Designing a minibinder for a Deinococcus baseplate protein J-like domain-containing protein

Target sequence: MQPGQVSMVILPLIAVPPGRIAPDQLTLSAELRASVQAHLDERRLVGTTLEVRAPQLFWVSVSALIRVPPGSSRGLKADVRRAAEALLYRYLNPHTGGSAGTGWPFGRTLHLSELYSLLRTVPGGDFVEDVQVFLTEPGQQDLRQPVSTQLLLPPQGVVVSDLHTVRVE

Starting binder, 73 residues: MKRYKIRFSKSNGRSIIISDINIKELNVDAKMSFYNKKGKPLGAVKILIAKKDFPLFLALLADMGYTIEEIEN

Predicted structure:
């Protein structure tokens, strides 16, 4: 190891409300920054430093169609839609997401196929169809970019939910 | 499933808990939680660090005056 520097990417953990995370909730607040500095600032030796870097955020919107059995009630359809959307928001989340539920891992690829698998677990649904994934910019949904089979992330990248839309038929 | 936690404490009462440690081929992901001298949580972060650098980061914590008090498996 070269003397002089150790680099570390830091992502704030916040209390997450249901649904989307606002972009400013993922920036290092003045209070958290002060806490990080207070705990990591004091050096007894000169020669090795700690460099802190920001993650790269990949905002993702998912649309999907879930078919339910013929004759399913309006109430069942509403429950399926709500459960499916909740799953997407929880899964595609830097704090709660990924298969382990401990937050979307840094650098982990998002595959369209895993979203089909995830949505198939929603009780009451019959088939999952038309899963589409888009890269978005918060507040600029009209500029979204479609993702065909997978979203590759750089090592410092994490997935964050933008708006998801599930239709139930 | 065993979860590893490492608690780092200084004589001034400040502490750091490193938890949810995931050692990958090239990187380590973990959670770092910060506490003041009264034990109040001050916030937490997720971290990403090169695998080769993780032992050096632990050494930097020792250089800052932290000692390991607890390992949980």

Nothing was measured in a laboratory: all structures were computed, and each effect was judged from the predicted interface.

The first trial made two mutations in the starting binder, K10V and V45I. Lys10 had no steady target contact, while Val45, in the fourth strand, rested against target Ile10, Leu11 and Leu32. This binder was predicted to stick far worse than the baseline. No reliable bound arrangement emerged, and neither mutation could be blamed individually.

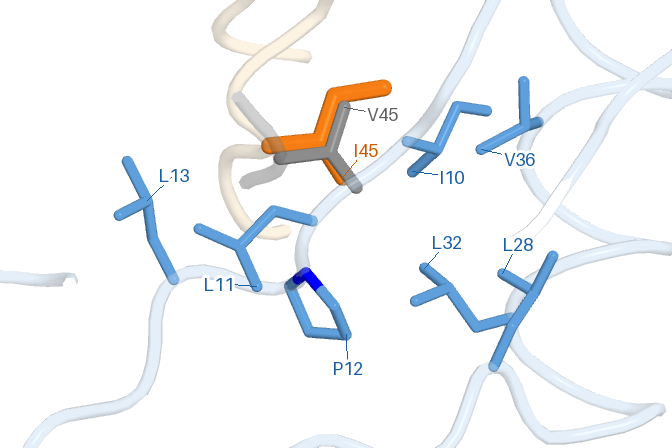
V45I near target Ile10, Leu11 and Leu32, with the old side chain gray, the new one orange and target residues blue. Dashes in these pictures mark polar contacts in a single prediction; the discussion ignores those that don't recur across predictions.

Trial 2 made K46R in the same strand. Lys46 paired backbones with target Leu11, lay against Leu11, Leu13 and Phe106, and hydrogen-bonded to the backbones of Pro94 and Trp104. The mutation shifted predicted binding favorably and entered the baseline. Arginine kept all these contacts, so the gain was not obvious from them, though its guanidinium group may have reached the backbone carbonyls with better geometry.

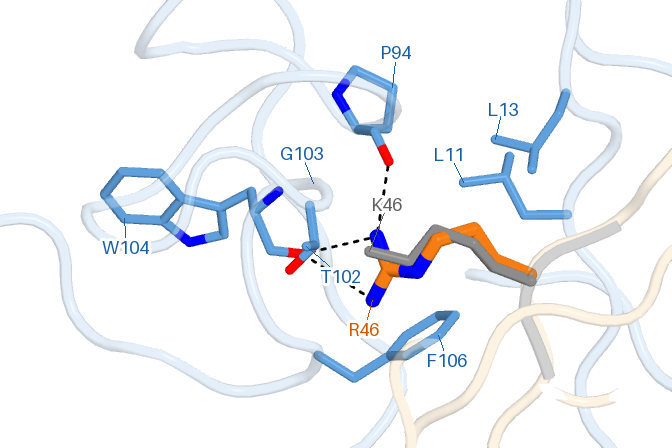
K46R among target Leu11, Leu13, Pro94, Trp104 and Phe106.

Trial 3 made D29E in the third strand, where Asp29 touched target Phe106 and hydrogen-bonded to its backbone. For predicted binding, the mutation was neutral. Glutamate preserved both interactions and also reached target Pro105, suggesting room for a longer side chain but little reward. The baseline kept aspartate.

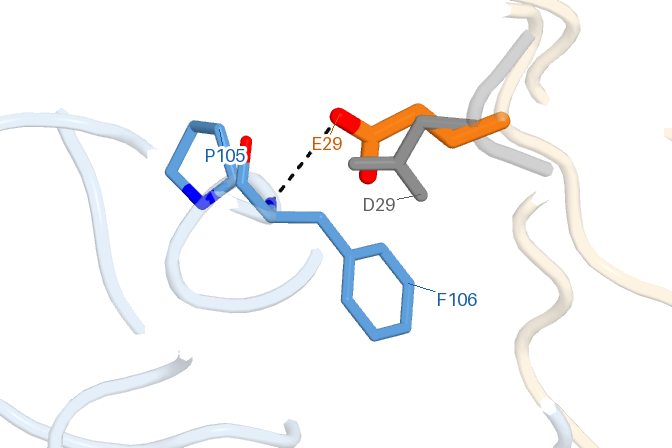
D29E beside target Pro105 and Phe106.

Trial 4 made G43A in the fourth strand, where Gly43 only grazed target Leu32. The mutation was expected to leave the complex about as strong, and was not kept. Alanine brushed target Leu32 and Ser35, probably burying too little surface to matter. Binder Ser15 lost its backbone hydrogen bond to target His39 without evident cost.

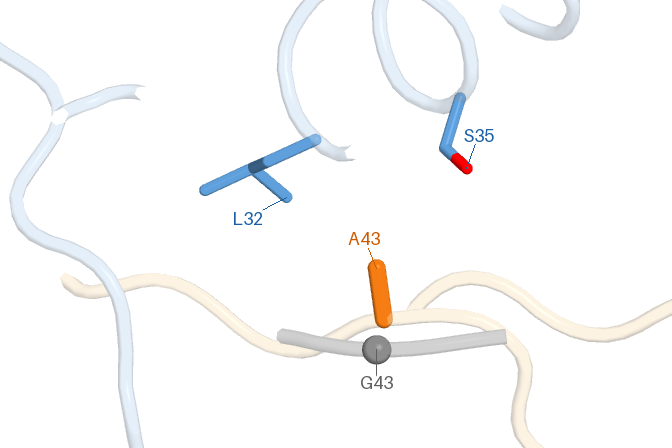
G43A near target Leu32 and Ser35.

Trial 5 made M32Q in the third strand. Met32 had only light contact with target Met8 and Leu40. With glutamine introduced, predicted binding was greatly weakened, and the model found no convincing placement. A polar amide was probably ill suited to these hydrophobic surroundings, and methionine may also have supported the binder's own core.

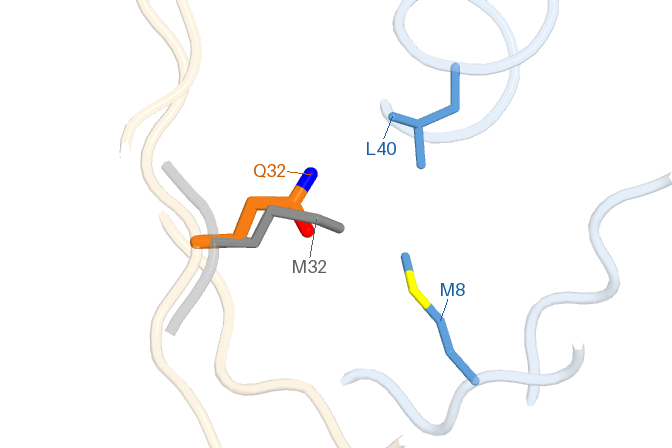
M32Q near target Met8 and Leu40.

Trial 6 evaluated F57I in the helix, where Phe57 nestled against target Met8, Leu40 and Leu50. This binder was predicted to bind more weakly than the baseline. Isoleucine met only target Val6, and binder Arg14, Ser15 and Ile16 lost contacts with target His39. The smaller side chain apparently could not fill the ring's space, which may have shifted the binder.

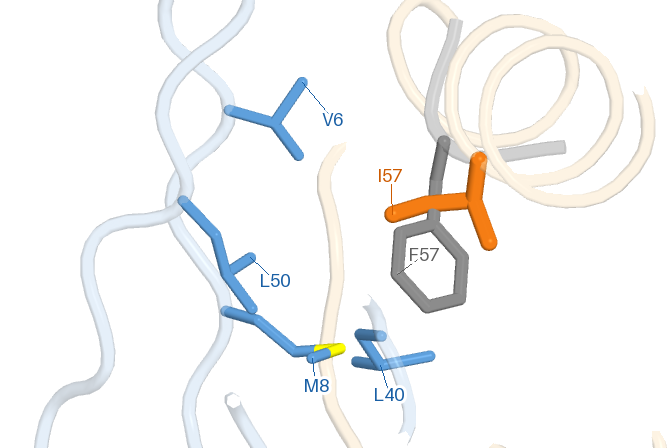
F57I with target Val6, Met8, Leu40 and Leu50.

Trial 7 combined D29Q and F34L in the third strand. Asp29 engaged target Phe106, and Phe34 leaned on target Val36 and His39. The binder was predicted to stick about as well as the baseline, which stayed in place. Glutamine retained aspartate's interactions, while leucine retained phenylalanine's and added target Ser35. Neither the charge nor the ring appeared essential in this pairing.

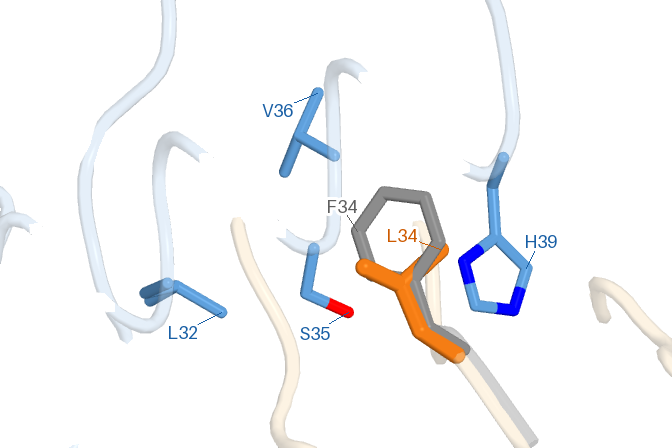
F34L beside target Ser35, Val36 and His39.

Trial 8 combined K24A and D53M. Lys24, in a loop, hydrogen-bonded to the backbone of target Phe106, and Asp53, in the helix, skimmed target Val6 and Ser7. The pair left predicted binding roughly where it was and was dropped. Alanine gave up the hydrogen bond, while methionine settled against target Met1 and Val6. Either both changes mattered little or they cancelled.

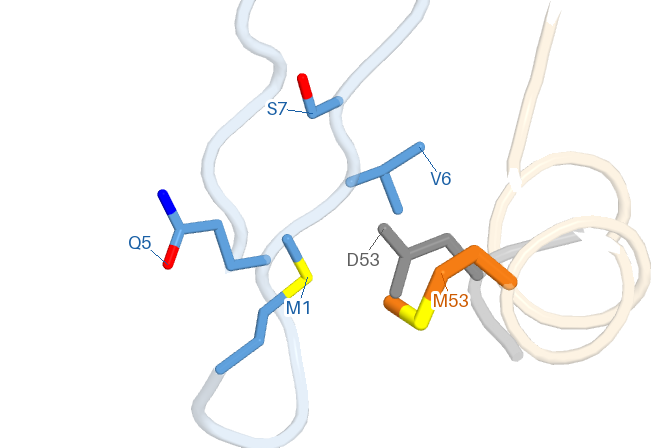
D53M near target Met1, Val6 and Ser7.

Trial 9 made L42Y in the fourth strand, where Leu42 lightly touched target Leu32, Ser35 and His39. For predicted binding, this was detrimental. Tyrosine contacted and hydrogen-bonded to target His39, but binder Ser15 and Tyr35 lost their backbone hydrogen bonds to that residue, and binder Val45 left target Leu11. The bulky ring seemingly made its own contact at the expense of others.

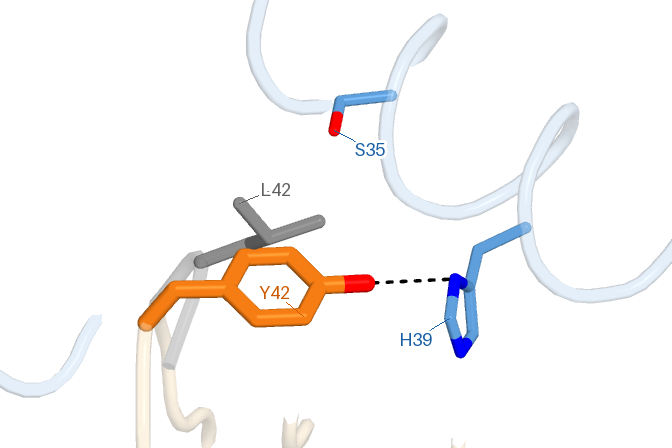
L42Y beside target Ser35 and His39.

Trial 10 combined L42E and D63I. Leu42 again sat loosely by target Leu32, Ser35 and His39, while Asp63, in the helix, had no lasting target contact. The pair was expected to strengthen the complex, and both joined the baseline. Binder Glu42 lay against target Ser35 and His39 and hydrogen-bonded to Ser35 through its own backbone. Binder Ile63 just brushed target Arg44, and binder Met64 gained contact with target Leu45. A flexible polar residue may have suited the surface near Ser35, but the credit could not be divided.

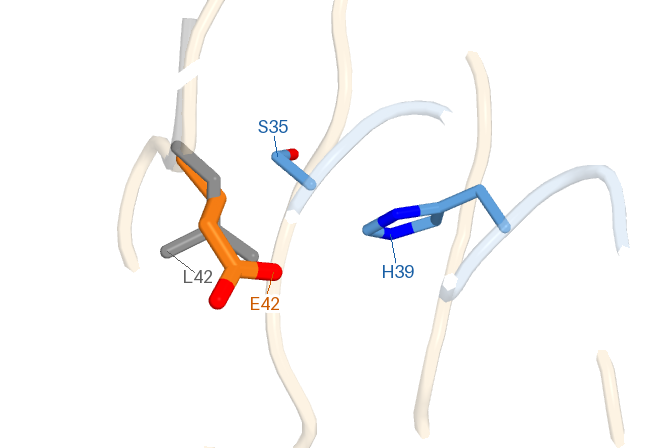
L42E beside target Ser35 and His39.

Trial 11 made A44V in the fourth strand. Ala44 paired backbones with target Leu13 and rested against it. With valine introduced, predicted binding was weakened. Those contacts survived, but binder Glu42 lost its hydrogen bond to target Ser35, and binder Arg46 lost contact with target Gly103. The branched side chain may have nudged the strand out of its best position.

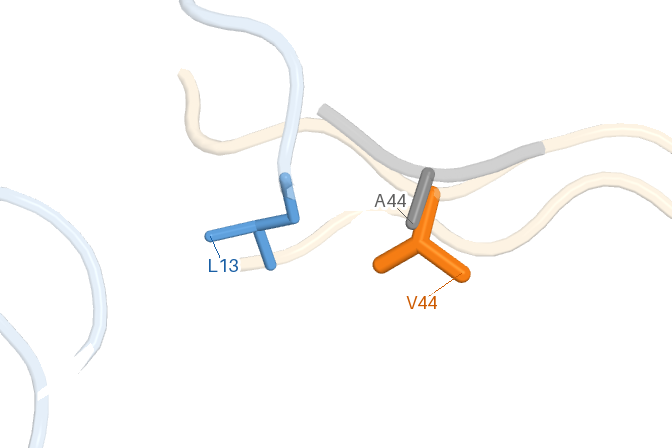
A44V against target Leu13.

Trial 12 evaluated I71E in the fifth strand, where Ile71 made no regular contact with the target. This binder was predicted to bind about as strongly as the baseline and was not adopted. Glutamate also stayed clear of the target, which likely explained the indifference.

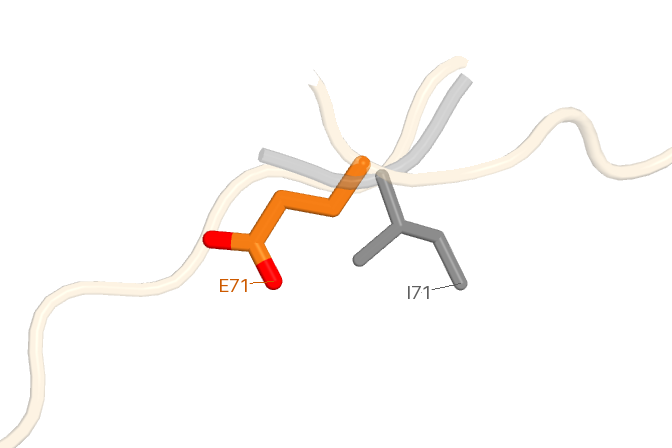
I71E, with no target residue close enough to draw.

Trial 13 made R14E in the second strand, where Arg14 lay against target His39. The binder was predicted to stick far worse than the baseline. Glutamate held no steady contact, and binder Ile16 and Tyr35 also lost their contacts with His39. Binder Glu42 exchanged its hydrogen bond to target Ser35 for one to His39. Shortening the side chain and reversing its charge apparently unsettled this whole cluster.

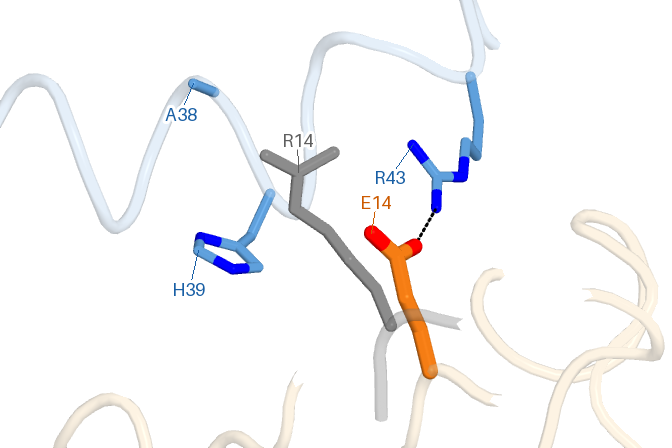
R14E near target Ala38, His39 and Arg43.

Trial 14 made V45F, replacing the fourth-strand valine that touched target Ile10, Leu11 and Leu32. The mutation shifted predicted binding favorably and was carried forward. Phenylalanine kept those partners and extended to target Leu28 and Val36, while binder Phe34 gained target Ser35 and Leu40. The ring probably filled a hydrophobic hollow between the target's strand and helix. Extra bulk alone was therefore an unlikely explanation for the loss in trial 1.

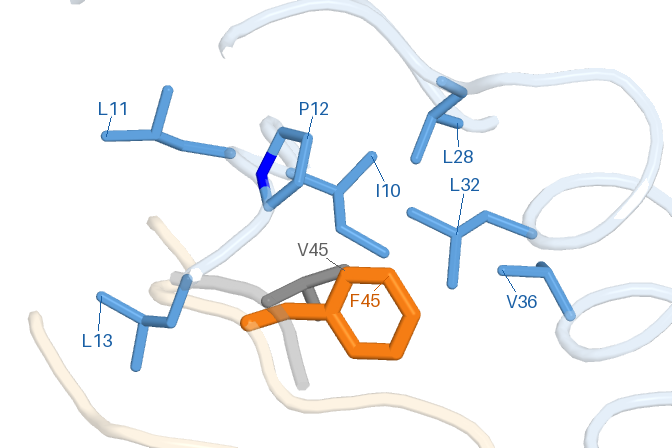
V45F among target Ile10, Leu11, Leu28, Leu32 and Val36.

Trial 15 combined D29Q and L60I. Asp29 touched target Phe106, and Leu60, in the helix, sat against target Val6 and Thr48. For predicted binding, the pair was detrimental. Glutamine hydrogen-bonded to the Phe106 backbone, but isoleucine lost Val6, and binder Tyr66 came away from target His39. Since D29Q had been tolerated in trial 7, suspicion fell on L60I.

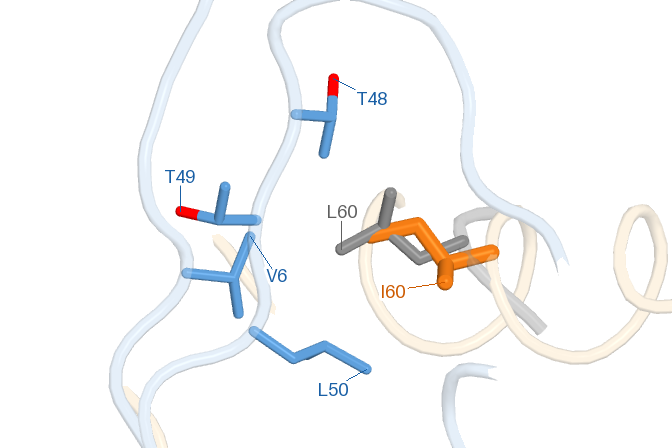
L60I near target Val6 and Thr48.

Trial 16 made Y35F in the third strand, where Tyr35 hydrogen-bonded through its backbone to target His39. The mutation was expected to leave the complex essentially unchanged, and tyrosine was retained. Phenylalanine made the same bond, which needed no side-chain hydroxyl.

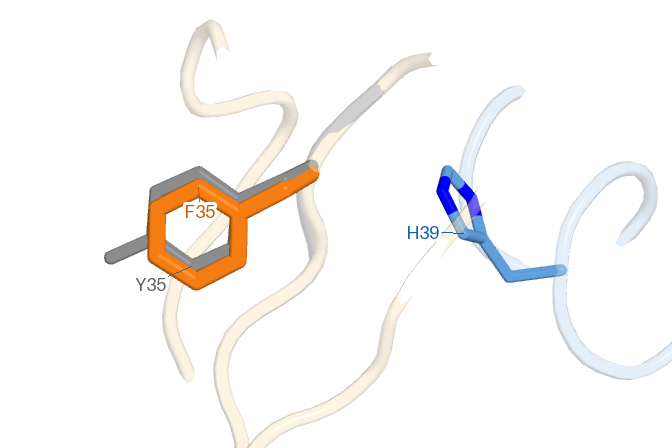
Y35F beside target His39.

Trial 17 combined Y35F and L60I, replacing the tyrosine bonded to target His39 and the leucine against target Val6 and Thr48. With both introduced, predicted binding was greatly weakened. Isoleucine kept those partners and added target Glu42, but binder Phe35 and Ile16 lost contact with His39. As Y35F alone had been neutral, L60I was implicated, at least in this combination. Its branching close to the backbone may have fitted the helix poorly and disturbed neighboring contacts.

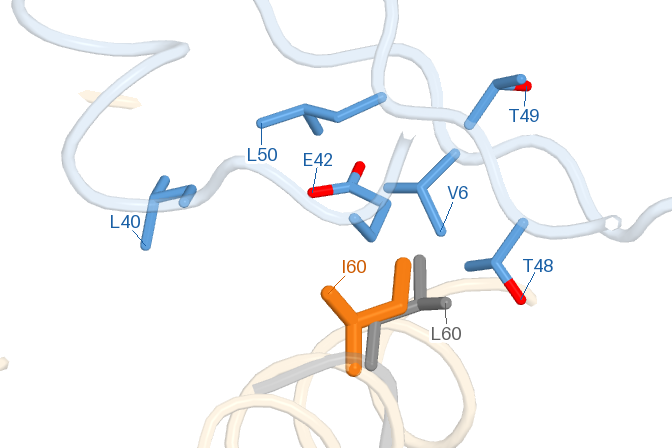
L60I with target Val6, Glu42 and Thr48.

Trial 18 evaluated M64R in the helix, where Met64 rested on target Leu40. This binder was predicted to bind far more weakly than the baseline. Arginine found no stable partner, and binder Arg14 and Ile16 lost their hold on target His39. A charged group was probably unwelcome against this hydrophobic patch.

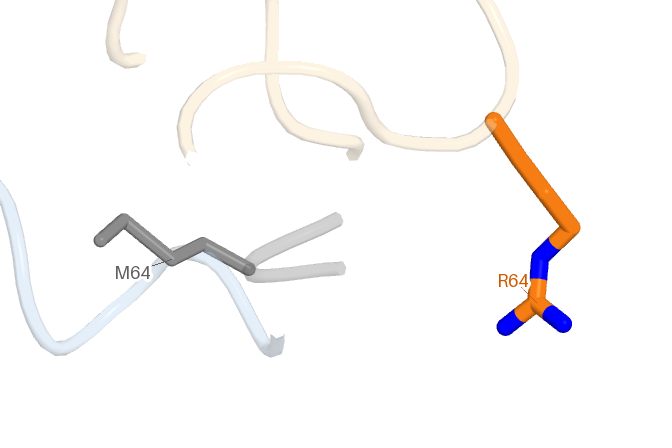
M64R, with the old binder laid onto the new pose and no target residue close enough to draw.

The best design was the baseline from trial 14, carrying L42E, V45F, K46R and D63I. It had a confidently modelled interface and was predicted to bind far better than the starting binder.

Final sequence: MKRYKIRFSKSNGRSIIISDINIKELNVDAKMSFYNKKGKPEGAFRILIAKKDFPLFLALLAIMGYTIEEIEN

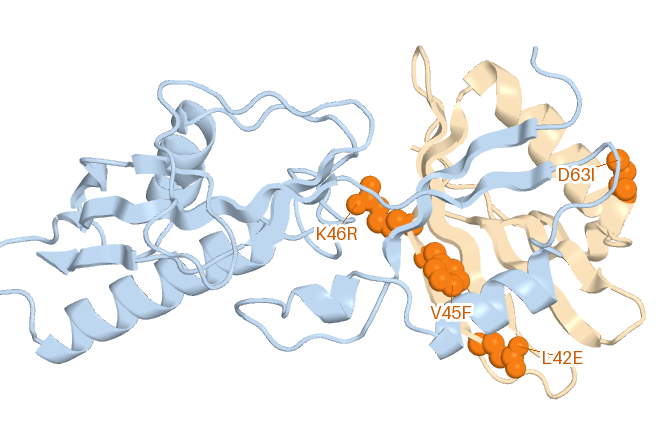
The whole final complex, with the target pale blue, the binder pale orange and the changed side chains as orange spheres.

The predictions favored a binder whose fourth strand paired, through positions 44, 46 and 48, with the backbone of target Leu13, Leu11 and Val9. Along that strand they preferred small alanine at 44, a large hydrophobic ring at 45, and arginine at 46 to reach the backbone of target Pro94 and Trp104. Hydrophobic support came from binder Met32 and the helix residues Phe57, Leu60 and Met64, facing target Val6, Met8, Leu40, Thr48 and Leu50.

Target His39 was the other focus, surrounded by binder Arg14, Ile16, Phe34, Tyr35, Glu42 and Tyr66, and many predicted losses disturbed this group. Glutamate at binder position 42 was favored together with isoleucine at 63, while positions 29, 43 and 71 tolerated the changes tried. The predictions argued against glutamate at 14, glutamine at 32, tyrosine at 42, arginine at 64, and beta-branched replacements at 44, 57 and probably 60.